# An antibody Fv against a Sphingomonas polymer-forming cytoskeletal protein

The antibody covers a patch of loops on a polymer-forming cytoskeletal protein from Sphingomonas. Isoleucines and glycines make up much of this surface, interspersed with acidic side chains.

Target sequence: MTDQAQTLPSAGTFSGIVDGDARVRAGSSLEVKGIIGGDLIVEDGAEVRISGIVDGRVRFDDAKVDITGIVGE

Starting heavy and light variable domains: VH: EVQLVQSGAEVKKPGSSVKVSCKASGGIFNRYIISWVRQAPGQGLEWMGVIWIIIDLINYAQKFQGRVTITADESTSTAYMELSSLRSEDTAVYYCARDLRRQFTIGYWGQGTLVTVSS VL: NFMLTQPHSVSESPGKTVTISCTRSSGSITSRPVQWYQQRPGSAPTTVIYENNKRFSGVPDRFSGSIDSSSNSASLTISGLKTEDEADYYCQSIDISLLVYVFGGGTKLTVL

In silico complex, binder last:
């Protein structure tokens, strides 16, 4: 399946809404305060803090992920 | 068991306000997503608004914007819905409802609170 | 935001099968899960189906949910109809881009 995830900013705070899957690129340092309607894909080497809502799964292997918000399955 | 227990029936005059409470139990309250839904006599379900408690994110249906206020008190595990400038057409049963834990999906319903607006 | 349209009423005899439709006006029915609620007269709604086709705890397996992307609709199917199934049924989904919960208008099921 071709990745149709929306790429999020590489730094700062994302406060918007993504209706589907989203992607945090390698090397990013991002706070996700907004809403992700699908999965959040976190590439290796990224740092993300999730303070908003992810309706799907947070998918990562070698990334720094901190979850203070709401995550689905 | 998840339980949503609402405050009792109220009779109000036009122009006044009503505040309905919804006490939640059976889980971690600040992780809850609580909607308020009303139903006028003989009518369907009408969504009024939602609060995502842990992130303090609140959204209202456009129809009620400016008249409805949804709040939560974590210390008492209680959500509130206040509707101002009441009119006779606001006569309805008001429900609180809680999403399933990880889904934007209403799963559990309170017993309802009848609010009657009459002069 | 989108609307969910249901027939106002449906009826069928005990033992038969009924299907209640829920058609989405814009955007794809598959973009967000659809729920179904049952409301018997004088009672609060209860959840019957969540996530398109999953039965809530205690719901008999004669209740099922399905999605038809070609007609942009969801359906609640009740087989082996019983008189106790006589109720109002509502579908629901979310417009996550607007943070709006959307209910269908409701369908009164009469079991003749």
């Amino acid at each position: 399946m071709t990745d149709q995830a929306q790429t999020l900013p590489s730094a700062g705070t994302f406060s918007g809404i993504v209706d589907g899957d989203a992607r945090v690129r390698a090397g990013s340092s991002l706070e996700v305060k907004g809403i992700i309607g699908g999965d959040l894909i976190v590439e290796d080497g990224a740092e993300v803090r999730i303070s908003g809502i992810v309706d799907g799964r947070v998918r990562f292997d070698d990334a720094k992920v901190d979850i203070t918000g709401i995550v689905g399955e | 068991e998840v339980q949503l227990v609402q405050s009792g029936a109220e009779v109000k005059k036009p122009g006044s306000s009503v505040k309905v409470s919804c006490k939640a139990s059976g889980g971690i309250f600040n992780r809850y997503i609580i909607s308020w839904v009303r139903q006028a006599p003989g009518q369907g379900l009408e969504w009024m608004g939602v609060i995502w408690i842990i992130i303090d994110l609140i959204n209202y249906a456009q129809k009620f914007q400016g008249r409805v206020t949804i709040t939560a008190d974590e210390s008492t595990s209680t959500a509130y819905m206040e509707l101002s400038s009441l009119r006779s057409e606001d006569t309805a049963v008001y429900y609180c409802a809680r999403d399933l834990r990880r889904q934007f999906t209403i799963g559990y319903w309170g017993q309802g609170t009848l609010v009657t607006v009459s002069s | 935001n989108f609307m969910l349209t249901q027939p106002h009423s449906v009826s069928e005899s005990p033992g038969k099968t009924v299907t209640i439709s829920c058609t989405r006006s814009s955007g794809s029915i598959t973009s967000r899960p659809v729920q179904w609620y049952q409301q018997r007269p004088g009672s609060a709604p209860t959840t019957v189906i969540y996530e398109n086709n999953k039965r809530f705890s205690g719901v008999p397996d004669r209740f099922s949910g399905s999605i038809d992307s070609s007609s942009n609709s969801a359906s609640l199917t009740i087989s082996g109809l019983k008189t106790e199934d006589e109720a109002d049924y509502y579908c629901q989904s979310i417009d996550i881009s607007l943070l709006v919960y959307v209910f269908g208008g409701g369908t009164k099921l009469t079991v003749l």

Nothing here has been assayed: the structures and all effects on binding are computed predictions. Numbering runs sequentially along each chain, and antibody residues are marked heavy or light. Each variant is made from, and compared with, the best design so far, called the working design.

## 1. Heavy I33T and light I96L

Heavy I33 has no lasting contact with the target, while light I96 rests against target D19. The predicted affinity of the double mutant exceeds that of the starting design, and it becomes the working design.

Heavy T33 also stays out of contact, light L96 still meets target D19, and the backbone of heavy Q103 gains a hydrogen bond to target D55. The benefit may be indirect and cannot be assigned to either mutation alone.

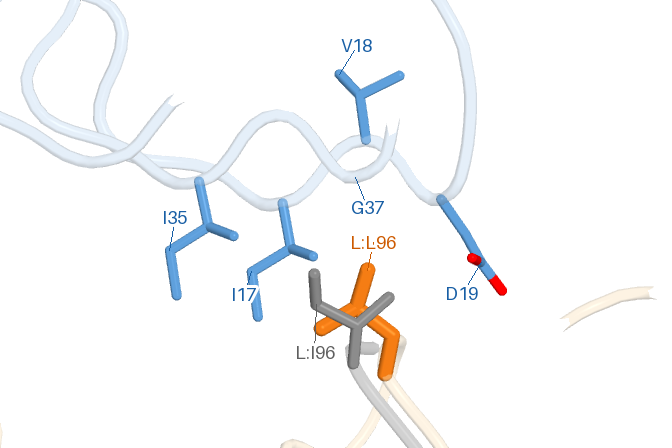
Light I96L, with the old side chain gray, the new one orange, and target I17, V18, D19, I35 and G37 blue. Only one of the repeated predictions is pictured each time, with dashes for its possible hydrogen bonds; a bond that most other predictions lack is treated as absent in the text.

## 2. Light L96H

Histidine replaces the leucine lying against target D19. According to the structural model, this greatly decreases binding, and the leucine stays. No reliable bound arrangement emerges, so contacts cannot explain the loss; the position may prefer an aliphatic side chain to a polar ring.

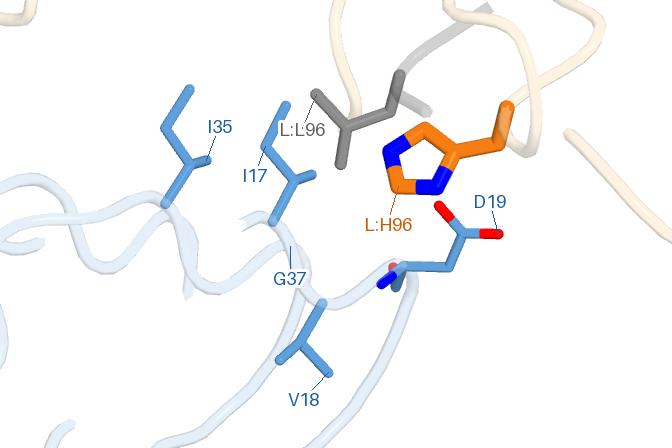
Light L96H beside target I17, V18, D19, I35 and G37.

## 3. Heavy R102Q

Heavy R102 forms a salt bridge with target D55 and hydrogen-bonds to its backbone. With glutamine, computed affinity is essentially flat, and the working design stands.

Heavy Q102 lies against target G72 instead. Light L96 and light L99 gain contact with target I35 and I17, respectively, while heavy I55 leaves target I53. The new packing may offset the lost charge pair.

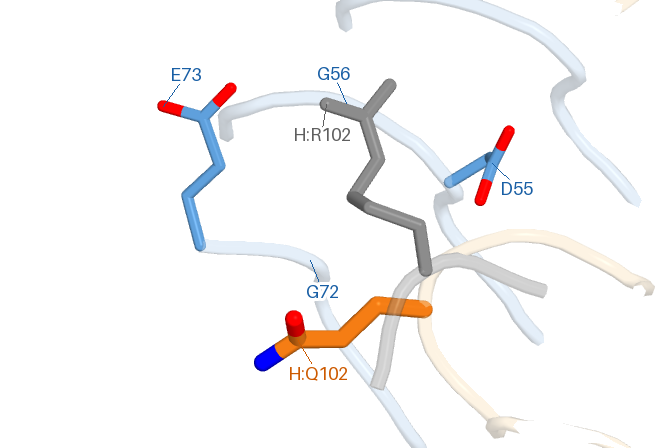
Heavy R102Q with target D55, G56, G72 and E73.

## 4. Heavy I55F and light L96I

Heavy I55 covers target G52 and I53, and light L96 touches target D19. Incorporating both mutations is predicted to reduce affinity sharply, and neither is kept.

The complex cannot be modelled with confidence. Because the starting design accommodates light I96, suspicion falls on the bulky phenylalanine, although it is never tested alone.

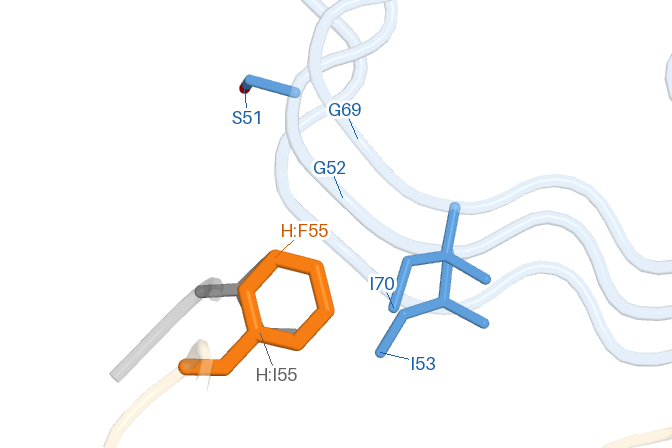
Heavy I55F with target S51, G52, I53, G69 and I70.

## 5. Heavy R102H

The arginine paired with target D55 now becomes histidine. Given this mutation, the variant is expected to roughly equal the working design in binding, and it is not adopted. Heavy H102 only grazes target D55. The arginine's salt bridge appears dispensable, perhaps because light R32 also pairs with that aspartate.

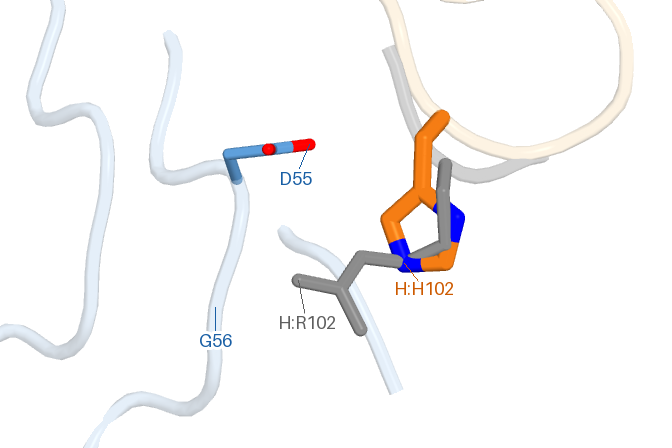
Heavy R102H near target D55 and G56.

## 6. Heavy I55V

Valine shortens the side chain covering target G52 and I53. The modelled affinity about equals that of the working design, which keeps its isoleucine. Heavy V55 reaches both target residues, suggesting that a smaller branched hydrocarbon is enough.

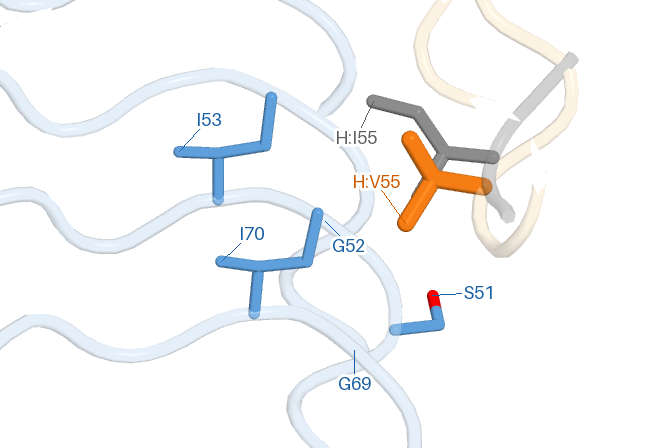
Heavy I55V with target S51, G52, I53, G69 and I70.

## 7. Heavy W52L

Heavy W52, in CDR-H2, leans on target I53. According to the structural model, leucine here greatly increases binding, and the mutation enters the working design.

Heavy L52 contacts both target I35 and I53. Other contacts recede: heavy I55 with target I53, heavy L57 with target I35, and heavy F104 with target D55. Leucine probably fits the two isoleucines better than a broad, rigid indole does, by enough to outweigh those losses.

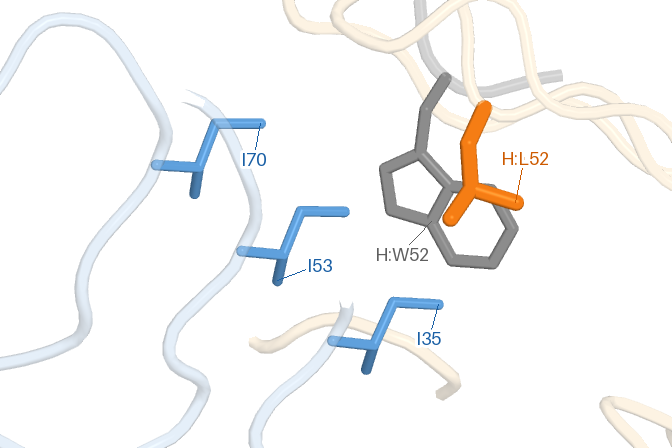
Heavy W52L among target I35, I53 and I70.

## 8. Heavy I55T and light R32Y

Heavy I55 now sits on target G52. Light R32 hydrogen-bonds to the backbone of target G37 and forms a salt bridge with target D55. With both mutations, computed affinity is far down, and the pair is dropped.

Heavy T55 touches target G52 and I53. Light Y32 hydrogen-bonds to target D55, but the charge pair and backbone bond are gone. Added contacts, from heavy F104 to target D55 and light S97 to target D19, do not compensate. Losing the arginine is a plausible cause, though threonine's polarity may contribute.

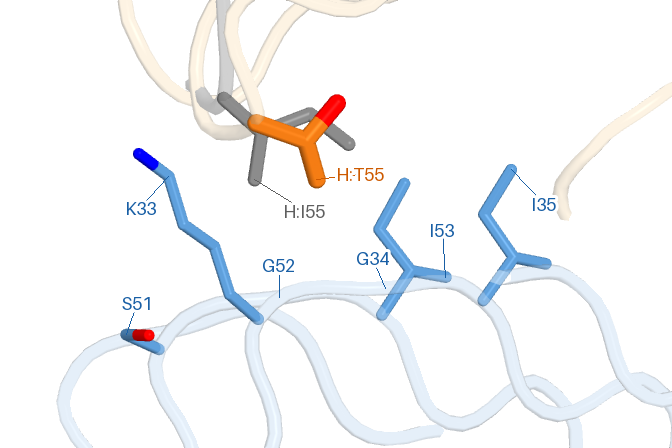
Heavy I55T with target K33, G34, I35, S51, G52 and I53.

## 9. Heavy L57Y and heavy R101K

Heavy L57 just brushes target I35, while heavy R101 lies against target E73 in a salt bridge. Incorporating the two mutations is predicted to leave affinity about unchanged, and neither is carried forward. Both new side chains lack persistent contacts. The salt bridge may be worth little, as is common where water competes for the charges.

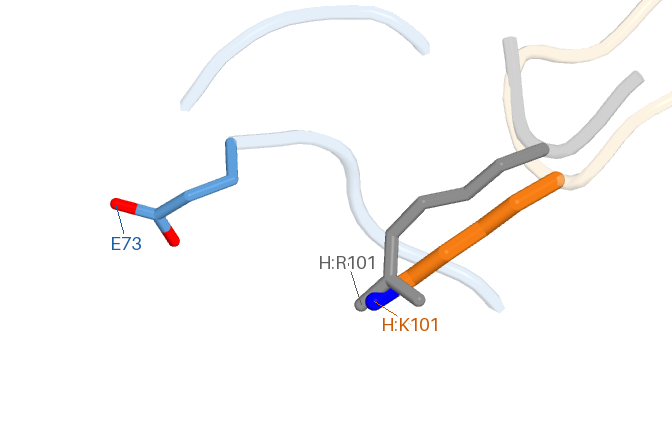
Heavy R101K and target E73.

## 10. Light P33S

Light P33, in CDR-L1, makes no sustained contact with the target. Given serine here, the variant is expected to bind about as well as the working design, so proline remains.

Light S33 does not engage the target either. Heavy R102 trades packing against target D55 for a hydrogen bond to its backbone, apparently an even exchange.

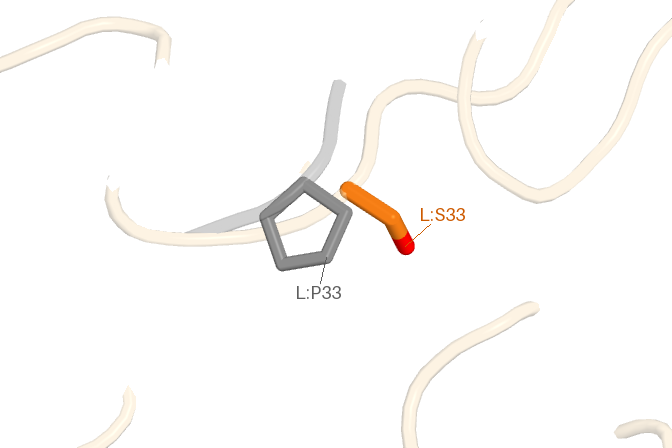
Light P33S, with no target residue near enough to be drawn.

## 11. Heavy Q103Y

Heavy Q103 lies across target I53 and I70, and its backbone hydrogen-bonds to target D55. The predicted affinity conferred by tyrosine trails that of the working design, so glutamine is retained.

Heavy Y103 still meets both isoleucines but loses the hydrogen bond. The larger ring probably displaces the CDR-H3 backbone, showing how a side chain can affect a bond it does not itself make.

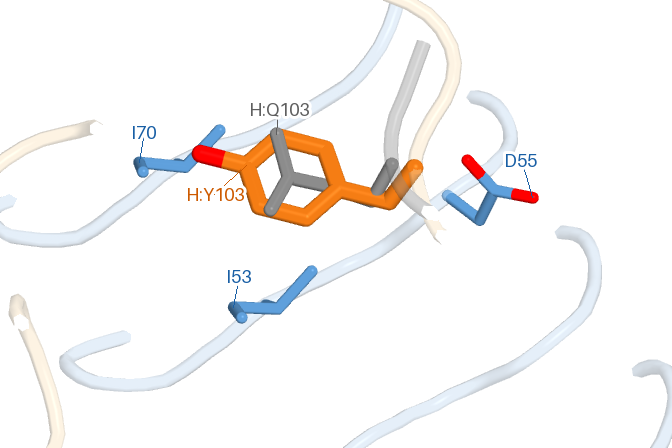
Heavy Q103Y with target I53, D55 and I70.

## 12. Light R32S

Serine replaces the arginine that links target D55 and the backbone of target G37. According to the structural model, this decreases binding, and the mutation is set aside. Light S32 holds no stable contact, presumably because it lacks both the reach and the positive charge of arginine.

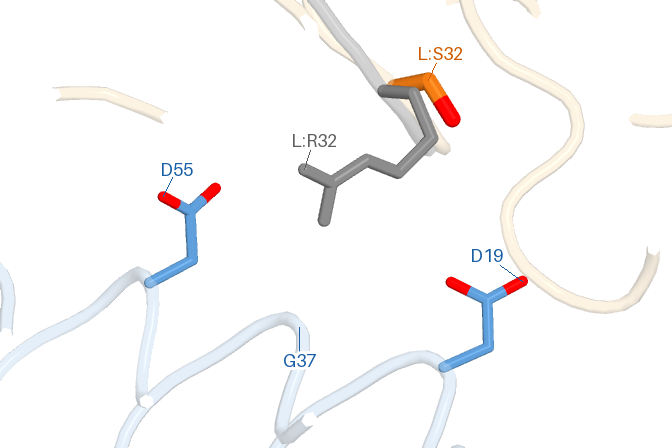
Light R32S with target D19, G37 and D55.

## 13. Heavy F104Y

This mutation adds a hydroxyl to the ring resting on target I35. Computed affinity stays roughly level, and the working design is unchanged.

Heavy Y104 only skims target I35 and I53, and the backbone bond from heavy Q103 to target D55 disappears. Since that loss is tolerated here, it may not fully explain the result for heavy Q103Y.

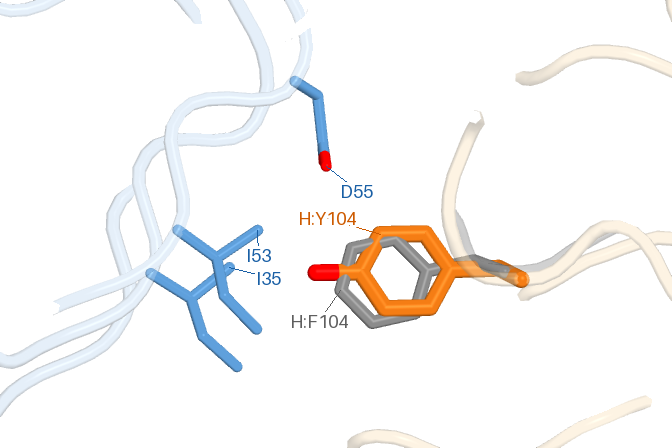
Heavy F104Y with target I35, I53 and D55.

## 14. Heavy T33N

Heavy T33, in CDR-H1, has no regular partner on the target. Incorporating asparagine is predicted to boost affinity, and this variant becomes the working design.

Heavy N33 lightly touches target I53, and heavy Q103 takes over from heavy R102 in packing against target D55. Asparagine may help settle the neighbouring loop, but such small changes explain the gain only in part.

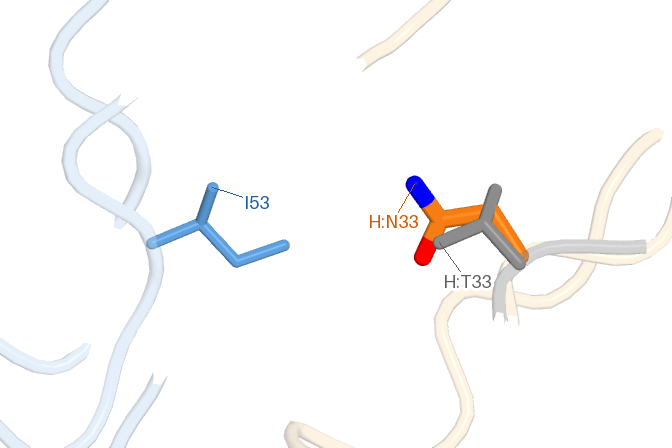
Heavy T33N beside target I53.

## 15. Heavy R102L and light L99T

Heavy R102 retains its salt bridge with target D55, and light L99 makes glancing contact with target I17 and I35. Given both mutations, the variant is expected to fall far short of the working design in binding, and it is discarded.

Heavy L102 disengages, and light T99 brushes only target I17. Heavy L52 loses target I35, heavy R101 loses its salt bridge with target E73, heavy Q103 shifts its packing from target D55 to I70, and heavy F104 gains target I53. Earlier tolerance at heavy 102 points toward light L99T, but neither mutation is isolated.

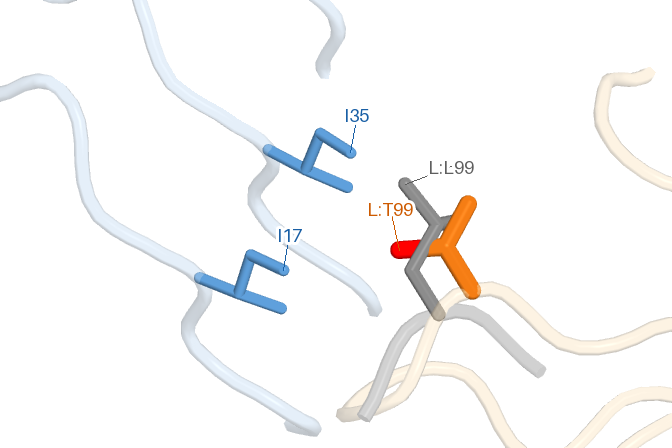
Light L99T near target I17 and I35.

## 16. Heavy N33W

Tryptophan replaces the asparagine that just reaches target I53. The predicted affinity trails that of the working design by a wide margin, so asparagine stays.

Heavy W33 and heavy I55 both gain packing against target I53. However, heavy R31 loses its hydrogen bond to the backbone of target G69, heavy L52 loses target I35, and heavy I54 loses target I53. The indole seems to make its own contact by crowding out its neighbours.

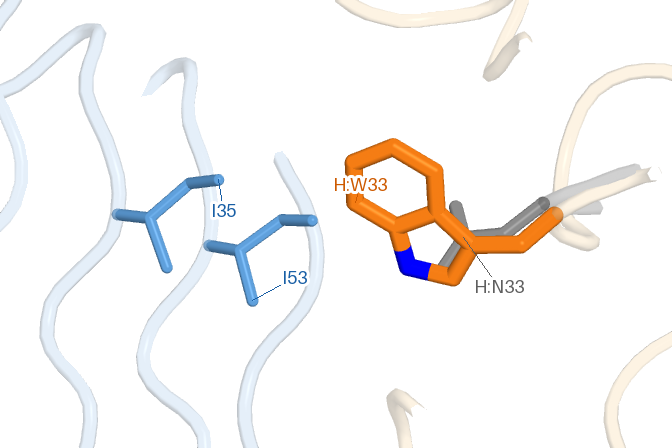
Heavy N33W with target I35 and I53.

## The resulting design and what the target favors

The best design overall is variant 14, which differs from the start by heavy I33N, heavy W52L and light I96L. It is predicted to bind far better than the starting design, and its interface is modelled with confidence.

Final sequences: VH: EVQLVQSGAEVKKPGSSVKVSCKASGGIFNRYNISWVRQAPGQGLEWMGVILIIIDLINYAQKFQGRVTITADESTSTAYMELSSLRSEDTAVYYCARDLRRQFTIGYWGQGTLVTVSS VL: NFMLTQPHSVSESPGKTVTISCTRSSGSITSRPVQWYQQRPGSAPTTVIYENNKRFSGVPDRFSGSIDSSSNSASLTISGLKTEDEADYYCQSIDLSLLVYVFGGGTKLTVL

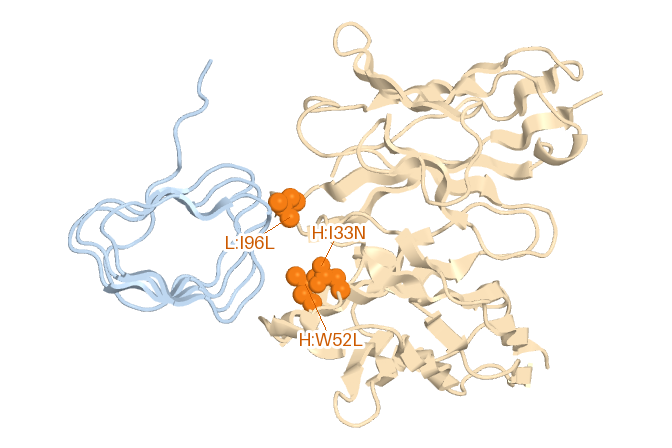
The whole final complex, with the target pale blue, the antibody pale orange, and side chains that differ from the start as orange spheres.

The predictions favor medium-sized aliphatic side chains over the target's isoleucines. Leucine at heavy 52, spanning target I35 and I53, is the clearest case. Isoleucine or valine suits heavy 55, and leucine at light 96 covers target I17, D19 and I35. Heavy 33 does best with asparagine among the residues tried, and heavy 104 accepts phenylalanine or tyrosine. Heavy R31 and heavy I54 both contact target I70, but neither is varied.

Among polar contacts, the predictions favor arginine at light 32, joining target G37 and D55, and glutamine at heavy 103. The salt bridges from heavy 101 and heavy 102 appear more negotiable.

The models argue against tryptophan at heavy 33 or heavy 52, tyrosine at heavy 103, histidine at light 96 and serine at light 32. Phenylalanine at heavy 55, tyrosine at light 32 and threonine at light 99 are also suspect, though only from paired mutations. On this surface, predicted binding appears to depend more on close fit and one well-placed positive charge than on side-chain bulk.